# Minibinder design against a Fulvivirga rhodanese-like protein

The target is a rhodanese-like domain-containing protein from Fulvivirga, possibly one domain of it.

Target sequence: MNSREFVELYNSTPFAILLDVRTEKEFKLEALKGALNIPSTQLDELKKLDKSKSYFIHCRMGGRSAMVSMIMAQEGFSHIYNLNEEFSKLQAQSIDGDLRARKAS

Starting binder, 68 residues: EEEEEEEEDAEEEAEFVREIFRSRMRYFRRKERRFLRSGNRRALRALRRYKSLFVRLIRRILRRLRRR

Predicted complex (target, then binder):
Amino acid sequence: MNSREFVELYNSTPFAILLDVRTEKEFKLEALKGALNIPSTQLDELKKLDKSKSYFIHCRMGGRSAMVSMIMAQEGFSHIYNLNEEFSKLQAQSIDGDLRARKAS
Amino acid sequence: EEEEEEEEDAEEEAEFVREIFRSRMRYFRRKERRFLRSGNRRALRALRRYKSLFVRLIRRILRRLRRR
Repeated sequence: MNSREFVELYNSTPFAILLDVRTEKEFKLEALKGALNIPSTQLDELKKLDKSKSYFIHCRMGGRSAMVSMIMAQEGFSHIYNLNEEFSKLQAQSIDGDLRARKAS
Repeated sequence: EEEEEEEEDAEEEAEFVREIFRSRMRYFRRKERRFLRSGNRRALRALRRYKSLFVRLIRRILRRLRRR
């Protein structure tokens, strides 16, 4: 899905989880407010997640998040939404890194 | 400068994607051996179908990254 669709659904989904699968270094330098970081090199961490919840997955350019999305689907996650666009387009949907602030306007 | 930077970003992402793929292929081999030993043909067929989808996915992703 594109960034507009992604944010629209994220803001309308109760208890939605924003999952950033970029490296810790990328996440530390620049991250969206409230995002959970599970780097694509640490996929064993997915075992700790509640598979019934809704996950909105992104990375830098859409490659890593697409791979992780397919892995999560095979592992029994029920509600997975993958961003097919660059992180910069997702950031452009935010107000100061906050996707939720966009909804309020 | 911007065009070269975008190309470097795409190559970096491609390397991350290939790393995930290699790790997942090791996982598939381990599971395949286990299912073969136990004779679980249903699980083996499902695993091979999933592997096939995963291979098609990575090819599509890498093609897209090169077009940037």

The site combines a helical surface, including target R64, M67, M70, I71, Q74 and E75, with loops carrying S40, T41, R60 and M61. The binder meets it with two helices. All structures and binding effects here are model predictions, not experimental findings. Each design mutates the parent sequence, the best binder up to that point.

## F16->L, F21->L, R24->I, L65->R

Carrying these mutations, the binder is predicted to bind far more weakly than the parent sequence. No reliable pose emerges. Isoleucine cannot reproduce the first-helix salt bridge from R24 to target E75, but the other mutations may also contribute.

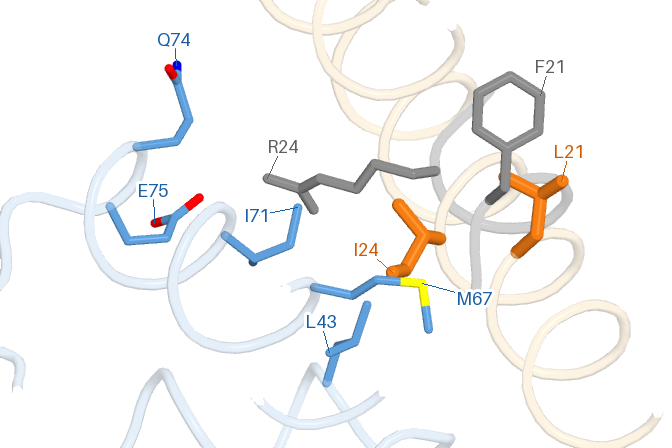
R24->I and F21->L near target M67, I71 and E75, with old side chains gray, new ones orange and target residues blue. Only one of the repeated predictions is pictured each time, with dashes for its possible hydrogen bonds; the text counts only contacts that most of the models share.

## E13->D, F16->N, L57->I

The computed verdict is a badly impaired binder, with no dependable pose. In the parent sequence, first-helix E13 hydrogen-bonds to the backbone of target G63 and R64 and pairs with that arginine's charge. The shorter aspartate may not reach, though it is not tested alone.

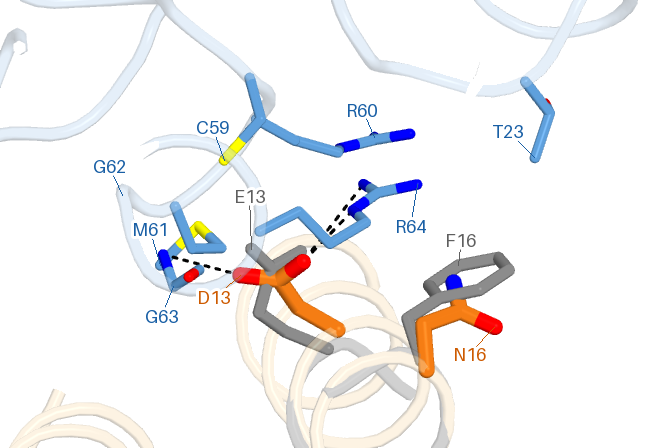
E13->D and F16->N near target T23, G63 and R64.

## F16->I, L53->M, F54->L

Predicted binding is about unchanged. Binder I16 keeps target R64 but loses T23. On the second helix, L54 gives up target I71, while M53 sits more fully against M70. These hydrophobic exchanges appear tolerable together, and the parent sequence stays.

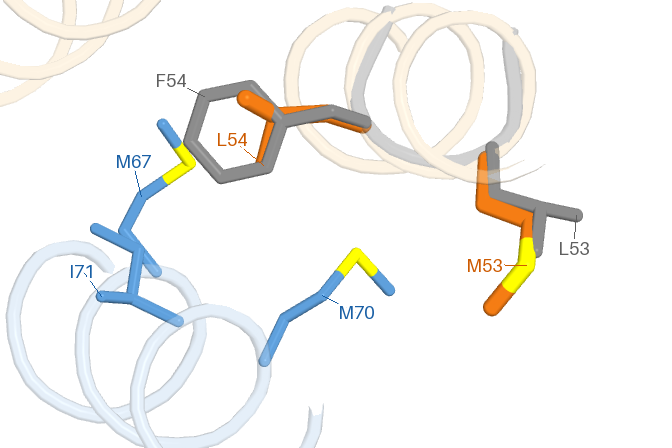
F54->L and L53->M near target M67, M70 and I71.

## A10->L, E13->I, Y50->F, F54->L

The predicted effect on binding is strongly negative, and the pose becomes uncertain. F54->L was tolerated in the previous combination. A likelier cause is isoleucine at 13, which has no carboxylate to offer target G63 and R64.

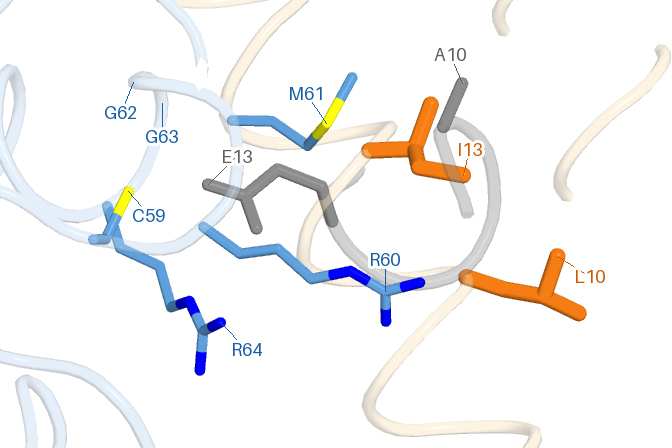
E13->I and A10->L near target M61, G63 and R64.

## Y50->Q

I'd call this mutation a predicted winner, and it enters the parent sequence. The second-helix tyrosine lay against target M70 and Q74. Glutamine keeps only Q74, adding a hydrogen bond from its own backbone, while binder Y27 gains one to target E75. The smaller side chain may let this edge settle better.

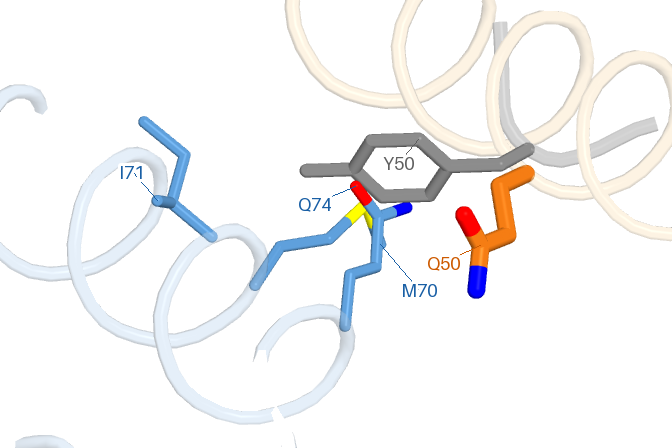
Y50->Q near target M70, I71 and Q74.

## D9->N, A10->K, E12->L, R24->K

This variant classifies as sharply affinity-reducing in the model, which cannot place it reliably. Asparagine removes the charge that paired binder D9 with target R60. Lysine keeps the charge at 24 but may not bridge target Q74 and E75 as arginine does.

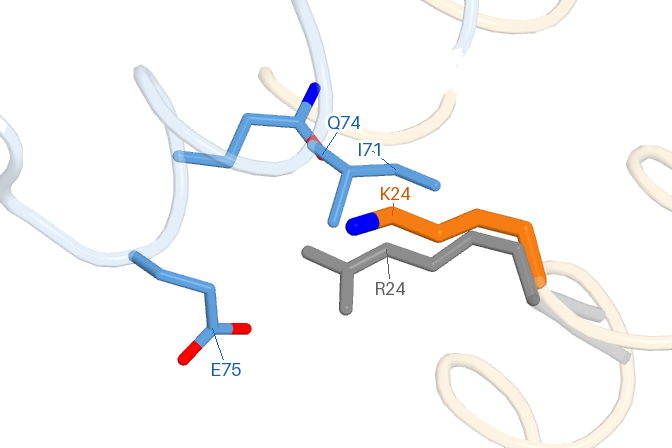
R24->K laid onto the earlier pose, near target I71, Q74 and E75.

## E13->A, Y27->F, L53->P, R64->K

With these mutations, the modelled interaction is far weaker than that of the parent sequence, and no convincing pose remains. Alanine removes the polar group of binder E13, phenylalanine lacks the hydroxyl that reached target E75, and proline probably distorts the second helix.

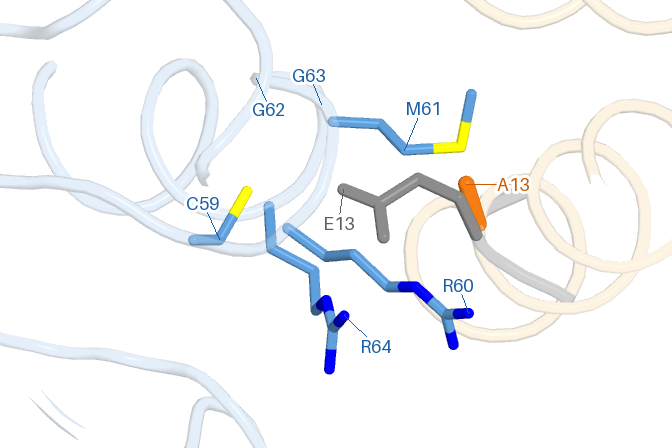
E13->A laid onto the earlier pose, near target M61, G63 and R64.

## F16->E, R24->Y, E32->A, L53->D

The predicted verdict is a much poorer binder. Binder Y24 still reaches target I71 and Q74 but loses the E75 salt bridge, a plausible cost. Binder E16 pairs with target R64, yet also approaches the negative E26. D53 keeps target M70, and position 32 stays outside the interface.

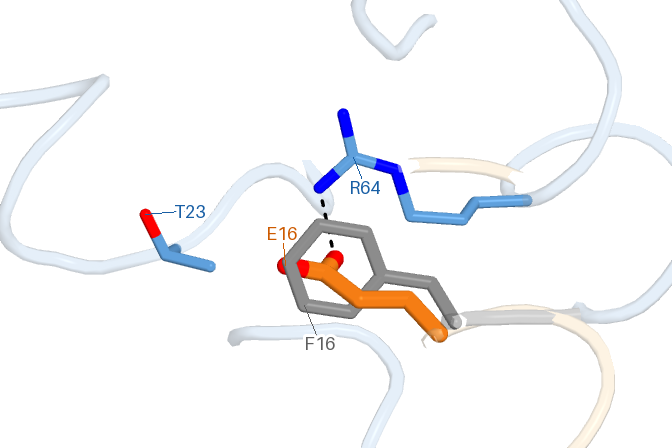
F16->E near target T23 and R64.

## D9->Y, E12->D, L53->E

Predicted binding increases, and all three mutations carry forward. On the first helix, position 9 trades its salt bridge with target R60 for contact with M61, whose flexible sulfur-bearing side chain suits an aromatic ring. Binder E53 still touches target M70, and D12 makes no lasting contact. Individual contributions remain unresolved.

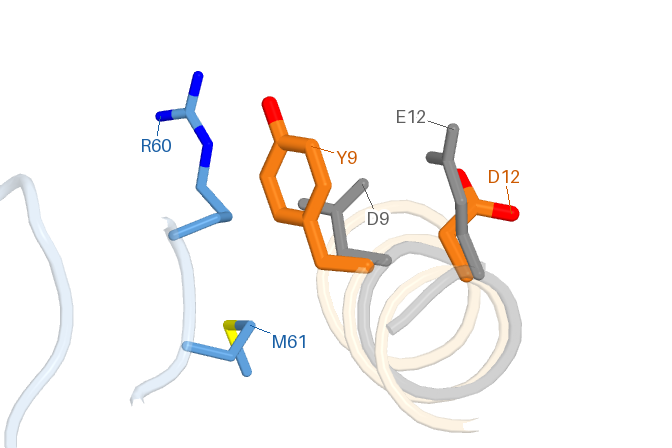
D9->Y and E12->D near target R60 and M61.

## E6->R, D12->E, S23->L

The computed effect on binding is positive, making this the parent sequence. Two previously idle first-helix positions engage: R6 meets target M61 and L23 meets T41. The added contact may outweigh binder R24 now sitting near the like charge of target K47. Position 12 reverts to glutamate, still unengaged.

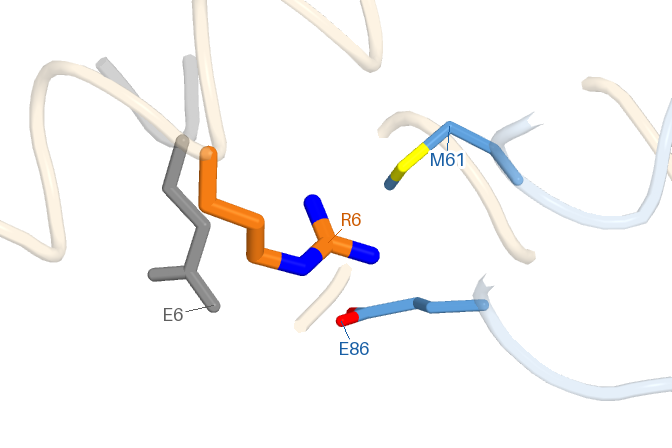
E6->R near target M61 and E86.

## I20->T, Y27->E, I61->V, R68->M

I'd call this set a predicted gain, and it becomes the parent sequence. Binder T20 gives up target R64 and M67 but hydrogen-bonds to S40. E27 exchanges its hydrogen bond to target E75 for a salt bridge with K47, despite nearby D44, and binder K31 takes up E75. V61 shifts from target A66 and M67 to G63, while terminal M68 reaches M61. Better polar pairing is a possible explanation.

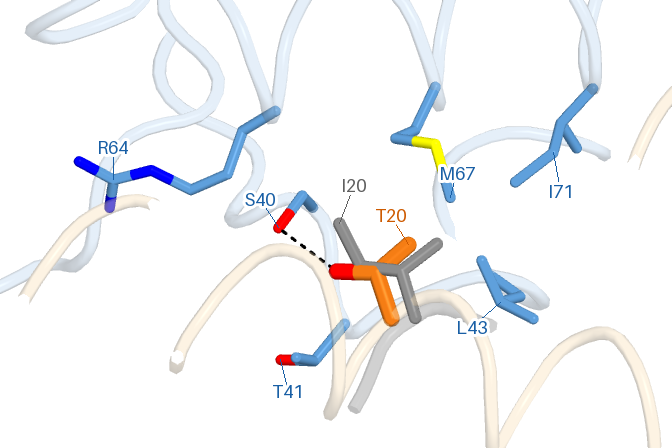
I20->T near target S40, R64 and M67.

## F16->E

The model classifies this mutation as affinity-neutral, so it is not kept. Glutamate touches target T23 and R64 just as phenylalanine does, suggesting that the ring is dispensable. The earlier loss involving F16->E may therefore come from its companion mutations, although that parent sequence differed.

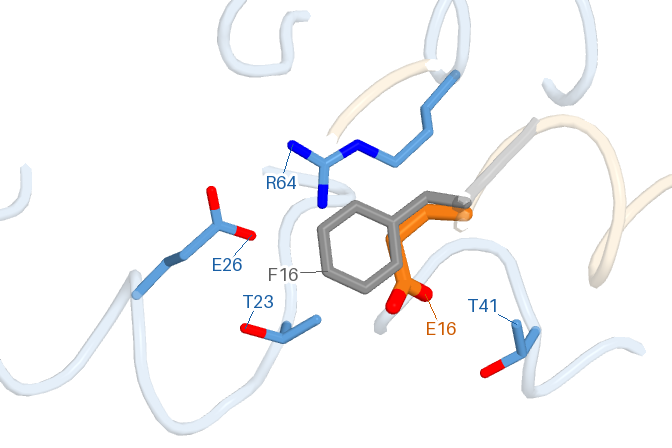
F16->E near target T23, E26 and R64.

## E5->I, E19->L, I58->F

Carrying these mutations, the binder is predicted to roughly match the parent sequence, which stays. Binder L19 retains target T41, F58 retains M67, and I5 remains off the interface. The extra hydrophobic surface finds no new partner.

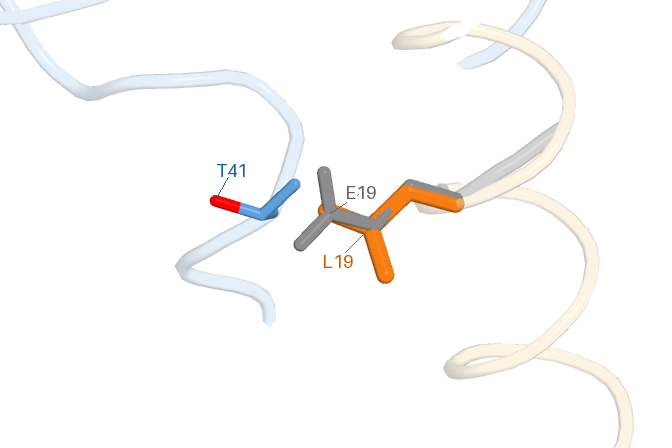
E19->L near target T41.

## A10->I, E19->L, I58->F

The verdict is an equivalent binder by prediction, and nothing carries forward. Positions 19 and 58 behave as before. Binder I10 leans onto target M61 while binder M68 leaves it, and binder E12 nears the negative target E26, so gains and losses may cancel.

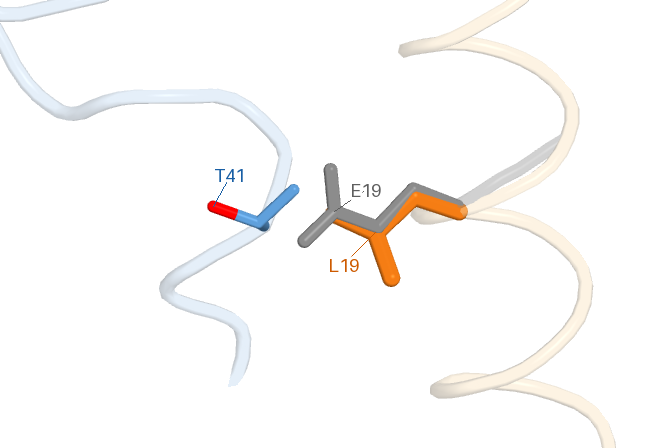
E19->L near target T41.

## E13->R, F16->Y, F21->L

Predicted binding drops steeply, leaving no trustworthy pose. Arginine at 13 would face target R64 with a like charge and could not accept hydrogen bonds from the backbone of target M61, G63 and R64. F21->L also shrinks a side chain that touches target M67.

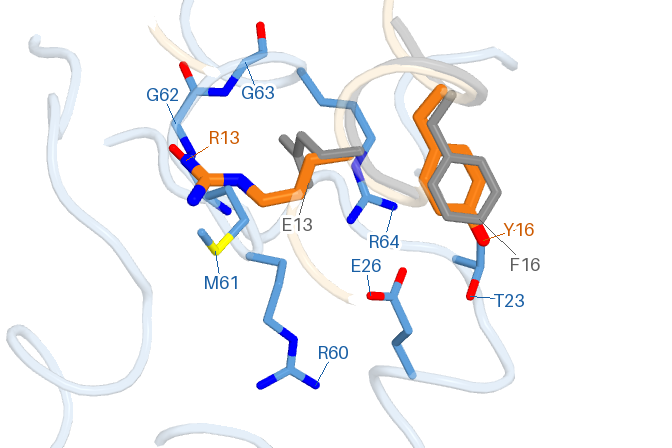
E13->R and F16->Y laid onto the earlier pose, near target T23, G63 and R64.

## R24->H, F54->V, L65->A

The modelled effect on binding is strongly negative. Binder H24 keeps target I71 but loses L43, Q74 and E75. V54 keeps target M70 but loses M67 and I71, and A65 loses a marginal contact with M61. Shorter side chains probably leave both the polar and hydrophobic patches underserved.

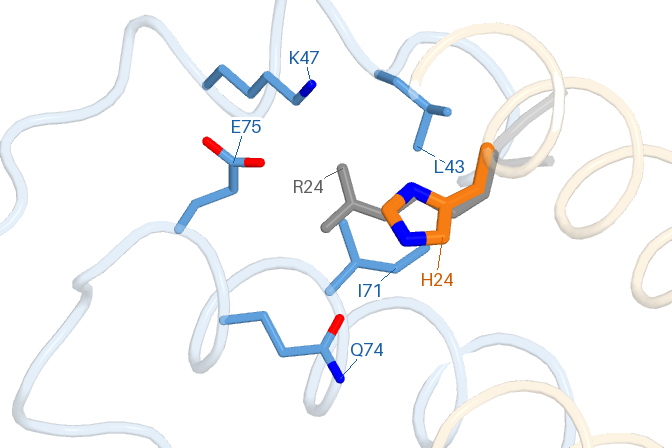
R24->H near target I71, Q74 and E75.

## F16->E, T20->V, R64->K

I'd call these mutations neutral for predicted binding, so the parent sequence stands. Binder V20 loses the hydrogen bond to target S40 but touches S40 and T41, suggesting that bond is optional. Binder K64 preserves the hydrogen bonds to target N84, and E16 keeps target R64 without T23.

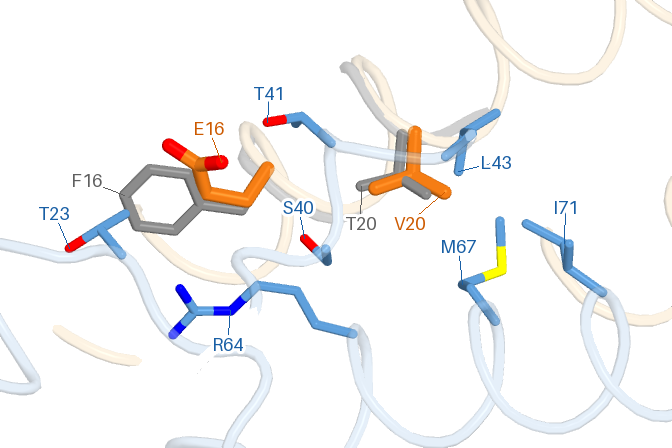
T20->V and F16->E near target T23, S40, T41 and R64.

## R6->M, A10->M, L57->V

The computed classification is strongly affinity-reducing. Both methionines touch target M61, but position 6 loses the salt bridge to target E86 that it makes in the current parent sequence. V57 keeps target M70 and loses M67, and binder R64 leaves target N84. Any of these losses could matter.

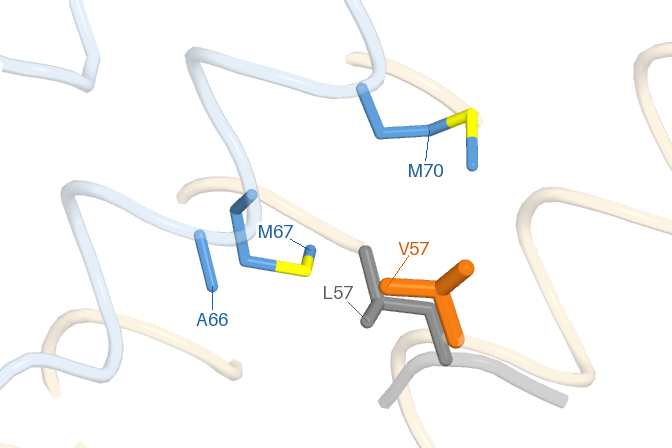
L57->V near target A66, M67 and M70.

## What the predictions favor

The best design is the one completed by I20->T, Y27->E, I61->V and R68->M. It also retains E6->R, D9->Y, S23->L, Y50->Q and L53->E. It is predicted to bind far better than the start, with a confidently modelled interface.

Final binder: EEEEEREEYAEEEAEFVRETFRLRMREFRRKERRFLRSGNRRALRALRRQKSEFVRLIRRVLRRLRRM

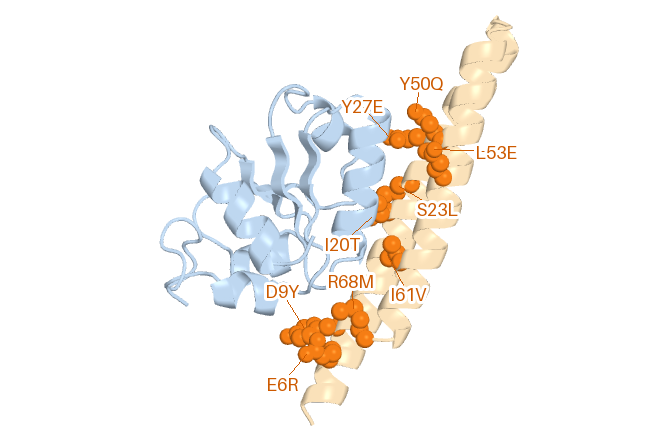
The final complex, with the target pale blue, the binder pale orange and side chains that differ from the start as orange spheres.

The predictions favor two charged anchors on the first helix: glutamate at 13 for target R64 and the neighboring backbone, and arginine at 24 for target Q74 and E75. Every design replacing either fares far worse, though always alongside other mutations. Target M67, M70 and I71 appear to want substantial hydrophobic side chains: phenylalanine at binder 21, phenylalanine or leucine at 54, and leucine at 57.

At the edges, glutamine at binder 50, facing target Q74, is the only gain isolated by a single mutation. Favorable combinations also supply R6 for target E86, Y9 and M68 for target M61, L23 for target T41, and E27 for target K47. Binder positions 16, 19, 20 and 58 allow some variety. The results argue against shortening or changing the charge of the anchors, putting beta-branched residues at 54 or 57, or placing proline within a helix.